Refining a nanobody against a DUF1904 protein

Our target is a DUF1904 domain-containing protein from Rhodobacterales: MYGKILNLKFSNMEEAQLAASFFSENIGLKIAEFKIIGFNVFIGQKGDLNVSIKFENVPAIKNFETKYPEIIKGLRKSLVFKETVFLGVCAYTFEKEAAVTEN

We start from this nanobody: QVQLQESGGGLVQAGGSLRLSCAASGSVFNIRLMGWYRQAPGKEREFVATITSGLTPRYADSVKGRFTISRDNAKNTVYLQMNSLKPEDTAVYYCAVIIQGSRPPRRLRLYWGQGTQVTVSS

Predicted starting complex, target first:
Amino acid sequence: MYGKILNLKFSNMEEAQLAASFFSENIGLKIAEFKIIGFNVFIGQKGDLNVSIKFENVPAIKNFETKYPEIIKGLRKSLVFKETVFLGVCAYTFEKEAAVTEN
Amino acid sequence: QVQLQESGGGLVQAGGSLRLSCAASGSVFNIRLMGWYRQAPGKEREFVATITSGLTPRYADSVKGRFTISRDNAKNTVYLQMNSLKPEDTAVYYCAVIIQGSRPPRRLRLYWGQGTQVTVSS
């Protein structure tokens, strides 16, 4: 399991919320295509955004890296932000499986 | 619970056409994406086409110009019109939907159909 973590800094919470929606649409809706096995978006109180993406294998993350520049370029057309990227191998993991919602 | 009902597969001669349908029912509050993937024997499942709730389509290069995806949001149904079929299109075709939860954190859930066989003879 391979992970990509994006840390983005925006000027305010409203911009971070717009970026969260952007990543939901442009990465979250492509989880089957990119063979993504984990996707979380966290919004920080200071206009920070953390996007955590887990991939099944090395071919999956390599394929994603070929597409990522166009994704982030799309965001930069609308918003100004600082970006830092972390890439790594998942050493330990636990996630509680989602329950079926009634609503 | 989400149920996906696929139909429209079958056997067809090369150059022919088929139309696949997939209807989603159950807990389908916010279907963000509907689409089709396929898997030939001994191969990995591959992307064919998707369409957003805003009706924006996207296609794999291998099917552009031959396949058309469409979506009826009122019926929660996605369609794949497959024209100019080739033997290379022979596969099990899977419906896929992404549903977004209404409560934070807005969870994305991916559901798969059971698949429908498409066989294109030469």

The site has two parts: a helical stretch of the target from Ser24 to Glu33, with Lys35 just beyond it, and a loop from Lys96 to Asn103. Numbering runs sequentially along each chain, and residues belong to the binder unless assigned to the target. All structures and outcomes here are computed predictions and may not reflect real binding. Each trial alters the best design so far, which we call the parent sequence.

Once trial 1 changes arginine 58 to glutamine, the nanobody becomes a far weaker predicted binder. Arg58, in CDR2, forms a salt bridge with target Glu33, despite lying near the positive target Lys30. Glutamine removes both attraction and repulsion, and no reliable binding pose remains, which suggests the attraction matters more.

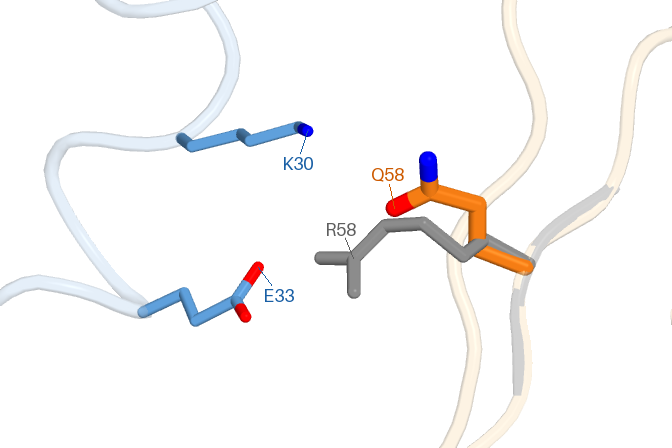
Arginine 58 (gray) to glutamine (orange), overlaid on the parent pose, with target Lys30 and Glu33 (blue). Dashes in these pictures mark polar contacts in a single prediction; the text follows the consensus of the predictions, so the two can differ.

In trial 2, the binder bearing arginine 58 to serine is predicted to fall far below the parent sequence. Its placement is uncertain, plausibly because short, neutral serine cannot replace the bridge to target Glu33.

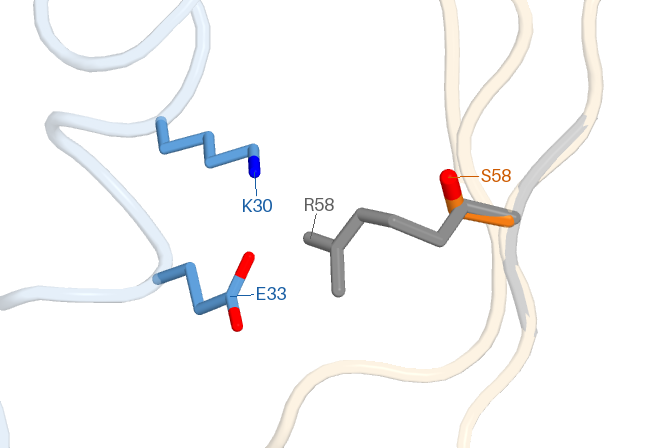
Arginine 58 to serine, overlaid, with target Lys30 and Glu33.

Trial 3 changes arginine 103 to lysine, leucine 108 to histidine and arginine 109 to threonine. This CDR3 variant is a weaker predicted binder than the parent sequence. Arg103 has no steady partner, but Leu108 rests against target Gly28 and Phe39, and Arg109 hydrogen-bonds to the backbone of target Ala99. The variant has no dependable pose, and we cannot apportion the loss.

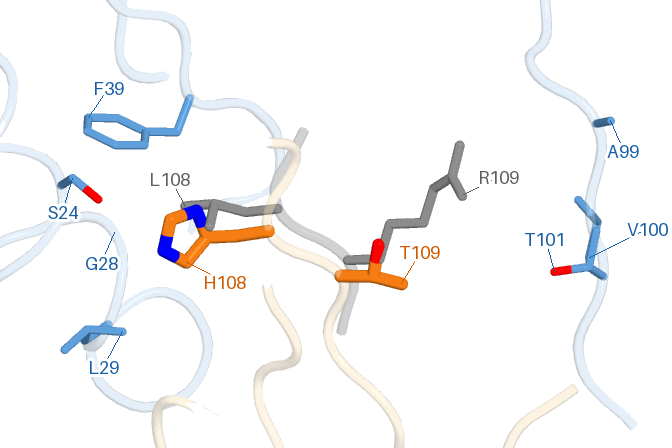
Leucine 108 to histidine and arginine 109 to threonine, with target Gly28, Phe39 and Ala99.

Trial 4 combines leucine 33 to valine, arginine 58 to glycine and leucine 110 to valine. The computed effect is strongly detrimental. Leu33 in CDR1 covers target Leu29, while Leu110 in CDR3 covers target Ile31 and Ala32. Shortening both and removing the Arg58 bridge may explain why no clear pose emerges.

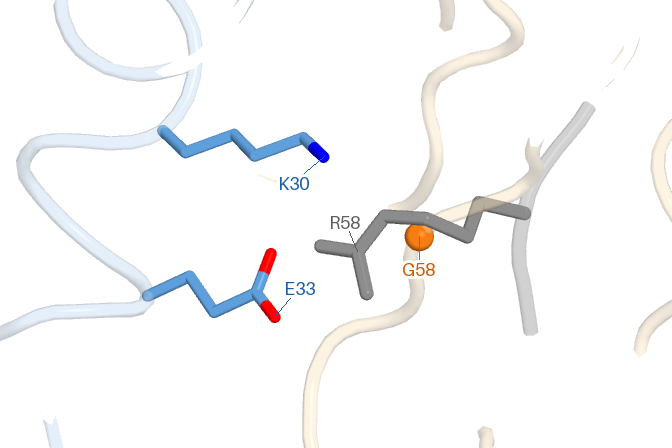
Arginine 58 to glycine, with target Lys30 and Glu33.

Once trial 5 changes arginine 32 to tyrosine, modelled binding becomes much weaker. Arg32, in CDR1, pairs with target Glu25 and leans on target Leu29. The variant cannot be placed reliably, perhaps because a rigid ring fits poorly where a flexible, charged chain lies.

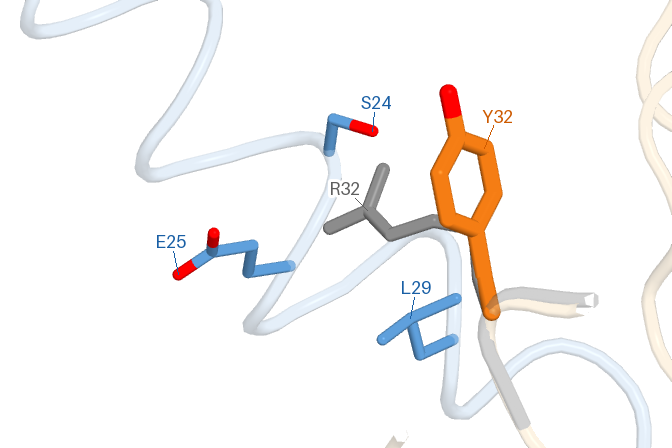
Arginine 32 to tyrosine, overlaid, with target Glu25 and Leu29.

In trial 6, the binder bearing leucine 110 to isoleucine greatly underperforms the parent sequence in the prediction. Leucine's fit against target Ile31 and Ala32 gives way to an uncertain pose. Both side chains are hydrophobic and equal in size, so the contacts offer no clear explanation.

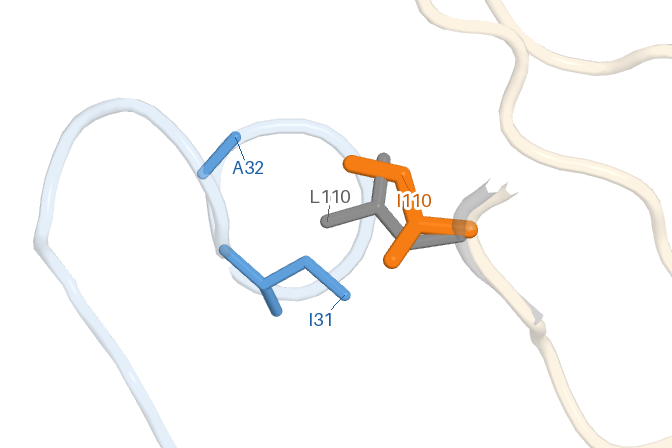
Leucine 110 to isoleucine, overlaid, with target Ile31 and Ala32.

Trial 7 changes glutamine 100 to serine and serine 102 to phenylalanine. This CDR3 variant is a stronger predicted binder and becomes the parent sequence. The old residues only graze target Ser24 and Asn103, respectively, and neither replacement holds a steady contact, so their contacts leave the gain unexplained.

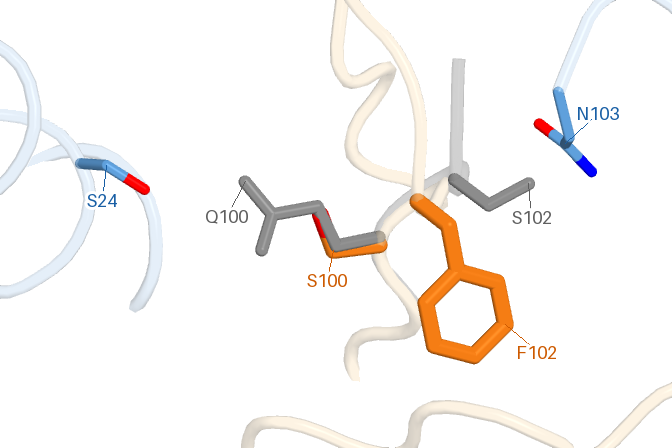
Glutamine 100 to serine and serine 102 to phenylalanine, with target Ser24 and Asn103.

Trial 8 pairs leucine 33 to phenylalanine with leucine 110 to glycine. The expected effect on binding is very unfavorable, and the pose is unresolved. A ring may crowd target Leu29, while glycine has no side chain to offer target Ile31 and Ala32.

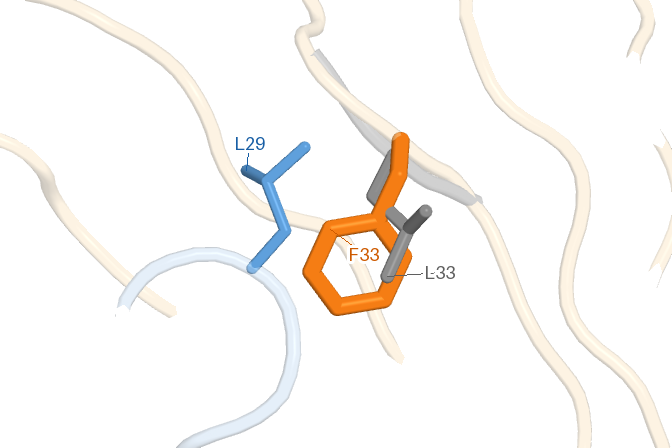
Leucine 33 to phenylalanine, overlaid, with target Leu29.

Once trial 9 changes arginine 103 to tyrosine, leucine 108 to glycine and leucine 110 to isoleucine, predicted binding becomes weaker. Tyr103 gains contact with target Asn103, and here Ile110 does keep the packing against target Ile31 and Ala32. Arg32 regains a bridge to target Glu25, and Arg45 adds a backbone hydrogen bond with target Lys35. Gly108, however, loses target Gly28 and Phe39, which may outweigh those gains, although isoleucine could also contribute.

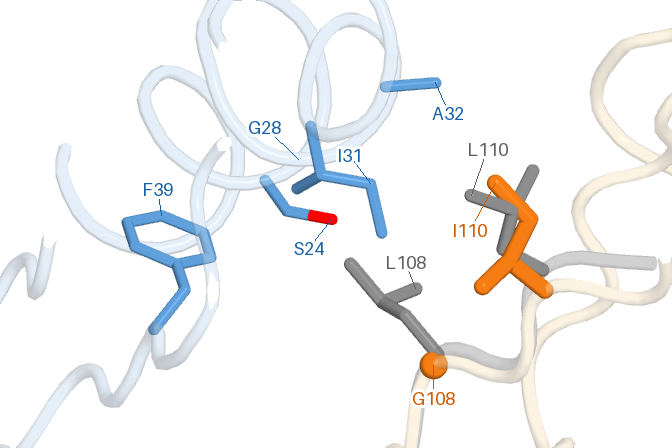
Leucine 108 to glycine and leucine 110 to isoleucine, with target Gly28, Ile31, Ala32 and Phe39.

In trial 10, the binder bearing arginine 58 to tyrosine and arginine 107 to lysine is predicted to do far worse than the parent sequence. In that parent, Arg107 of CDR3 touches target Ala98 and bridges to target Glu102. Lysine keeps that charge, but tyrosine forfeits the bridge to target Glu33, and no convincing pose is found.

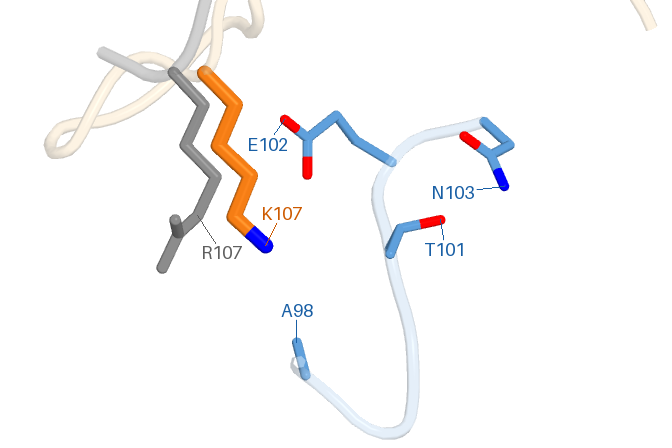
Arginine 107 to lysine, with target Ala98 and Glu102.

The arginine 58 to phenylalanine variant of trial 11 is a much weaker predicted binder, with no settled pose. Arg58 now lies against target Lys30 as well as pairing with target Glu33. A ring might supply packing, but it cannot supply the charge.

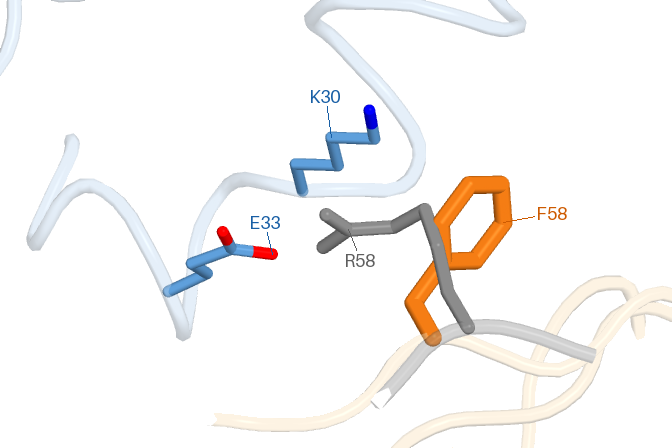
Arginine 58 to phenylalanine, with target Lys30 and Glu33.

Trial 12 combines arginine 32 to alanine with arginine 58 to tryptophan. The modelled effect is severely detrimental, leaving the pose in doubt. Alanine's side chain cannot reproduce Arg32's current hydrogen bond to target Ser24, and tryptophan offers target Glu33 no opposite charge.

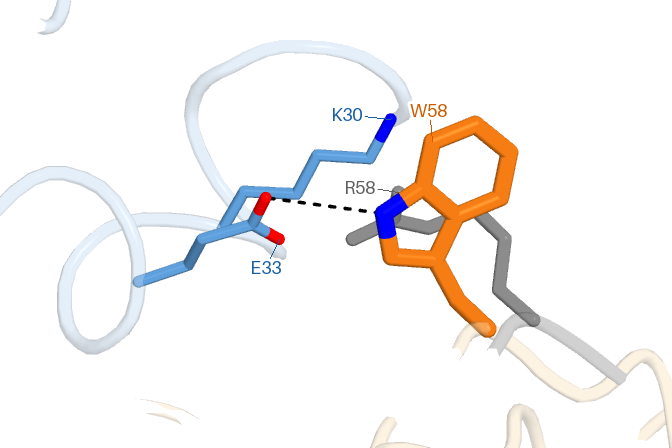
Arginine 58 to tryptophan, with target Lys30 and Glu33.

Once trial 13 changes arginine 32 to tyrosine, leucine 33 to serine and arginine 103 to lysine, expected binding becomes far weaker. Arg103 has no regular contact to lose, but Arg32 and Leu33 both meet target Leu29. Disturbing that pair may be why the variant lacks a reliable pose.

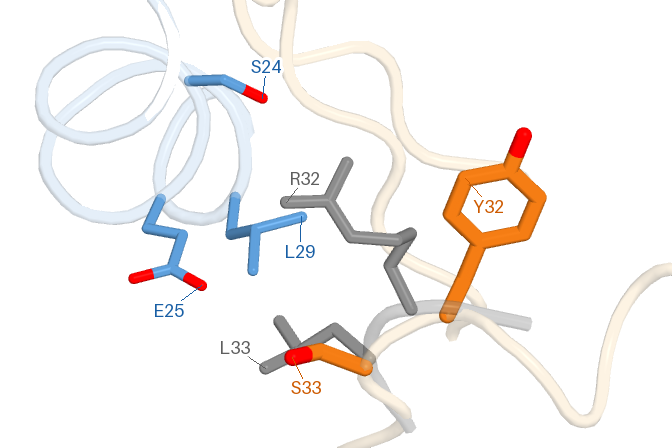
Arginine 32 to tyrosine and leucine 33 to serine, overlaid, with target Ser24, Glu25 and Leu29.

In trial 14, the binder bearing arginine 109 to tryptophan is predicted to outperform the parent sequence by a wide margin, and replaces it. Arg109 only brushes target Ala99 and Val100, whereas tryptophan settles against that valine. Phe29 in CDR1 also gains contact with target Val100, Thr101 and Glu102. The broad ring may help hold the target loop against the nanobody.

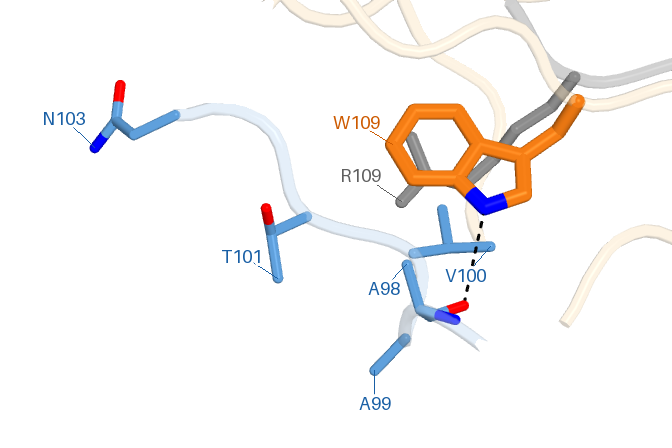
Arginine 109 to tryptophan, with target Ala99, Val100 and Thr101.

Trial 15 changes phenylalanine 102 to serine and tryptophan 109 to tyrosine. This variant is a weaker predicted binder than the parent sequence. Phe102 by now rests on target Glu102, while serine merely skims target Asn103. Tyr109 still meets target Val100, with a smaller ring. Either reduction in surface could account for the loss.

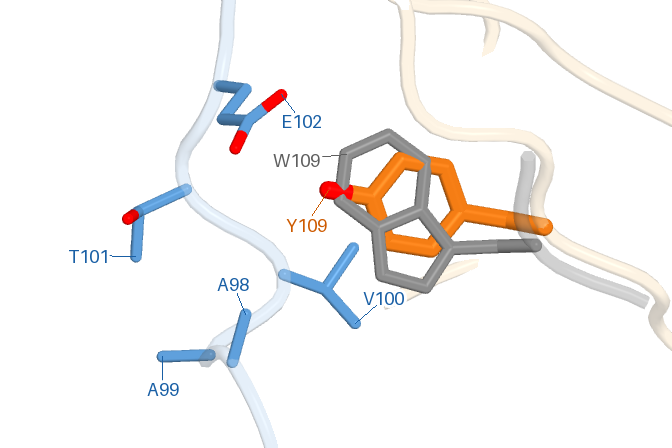
Tryptophan 109 to tyrosine, with target Val100 and Glu102.

Trial 16 combines arginine 32 to proline, isoleucine 98 to leucine and phenylalanine 102 to valine. The computed effect is strongly unfavorable, with no trustworthy pose. Arg32 and CDR3's Ile98 share target Leu29, Ile98 also reaches target Ile31, and Phe102 covers target Glu102. Proline may distort CDR1, but all three substitutions could disturb packing.

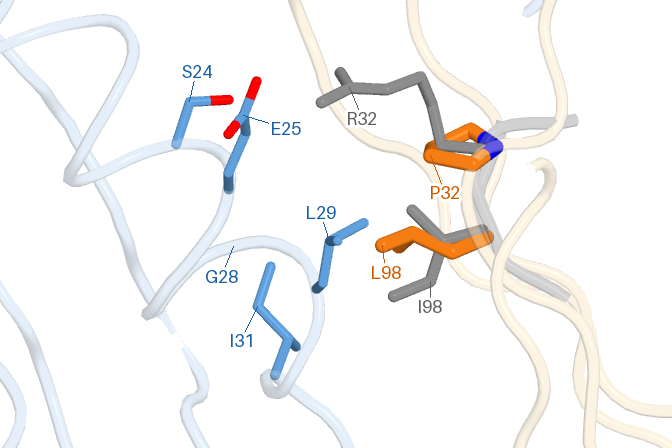
Arginine 32 to proline and isoleucine 98 to leucine, with target Leu29 and Ile31.

Once trial 17 changes phenylalanine 29 to valine, leucine 33 to phenylalanine and arginine 58 to lysine, predicted binding becomes much weaker and the pose uncertain. The original residues engage the target's loop, its Leu29 and its Glu33, respectively. With all three altered, we cannot tell whether lysine alone could stand in for Arg58.

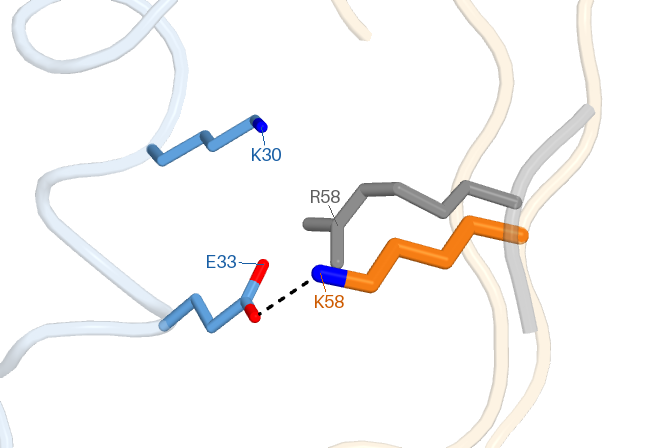
Arginine 58 to lysine, with target Lys30 and Glu33.

In trial 18, the binder bearing serine 100 to glutamine, leucine 108 to methionine and tyrosine 111 to phenylalanine is predicted to outperform the parent sequence, and is kept. The restored Gln100 grazes target Ser24. Met108 keeps target Gly28 and trades target Phe39 for target Leu29. In CDR3, Phe111 sits against target Val100, which tyrosine scarcely reaches. Better hydrophobic fit is plausible, though no single substitution can take the credit.

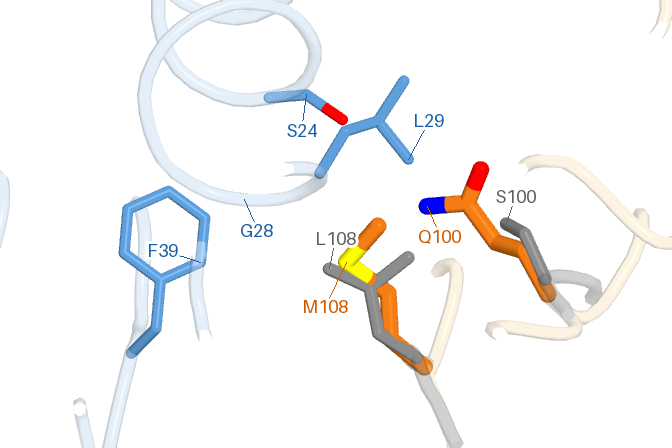
Serine 100 to glutamine and leucine 108 to methionine, with target Ser24, Gly28, Leu29 and Phe39.

That gives us the best design, which differs from the start by Phe102, Met108, Trp109 and Phe111. It is predicted to bind far better, through a confidently modelled interface: QVQLQESGGGLVQAGGSLRLSCAASGSVFNIRLMGWYRQAPGKEREFVATITSGLTPRYADSVKGRFTISRDNAKNTVYLQMNSLKPEDTAVYYCAVIIQGFRPPRRMWLFWGQGTQVTVSS

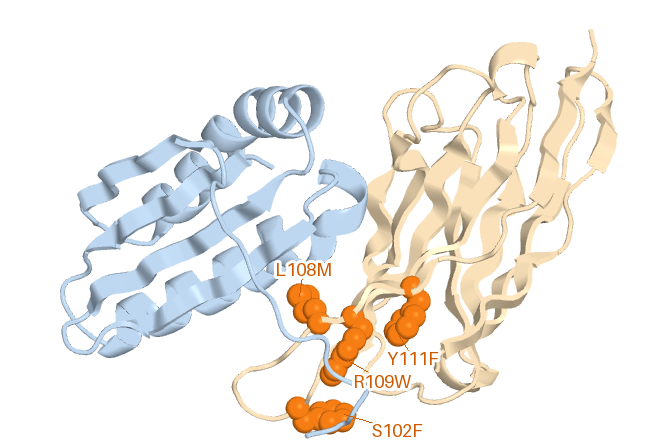
The final complex, with the target pale blue, the binder pale orange and the changed side chains as orange spheres.

So what does this target want? Along its helix, the predictions favor aliphatic side chains: Leu33, Ile98, Met108 and Leu110 over target Gly28, Leu29, Ile31 and Ala32, with framework Tyr37 and Trp112 also covering that alanine. Around this patch they favor complementary charges, with Arg58 facing target Glu33 and Arg32 near target Glu25. Framework Glu44 also pairs with target Lys35, though its importance is untested.

At the target loop, the predictions favor aromatic rings, most clearly Trp109, which finally spans target Ala99 to Thr101 and hydrogen-bonds to the backbone of target Ala98. Phe29, Phe102 and Phe111 accompany it. The predictions argue against neutral replacements for Arg58, tyrosine at 32 and even isoleucine at 110. Less certainly, since the evidence comes from combined substitutions, they also discourage replacing Leu33 or cutting positions 108 and 110 back to glycine.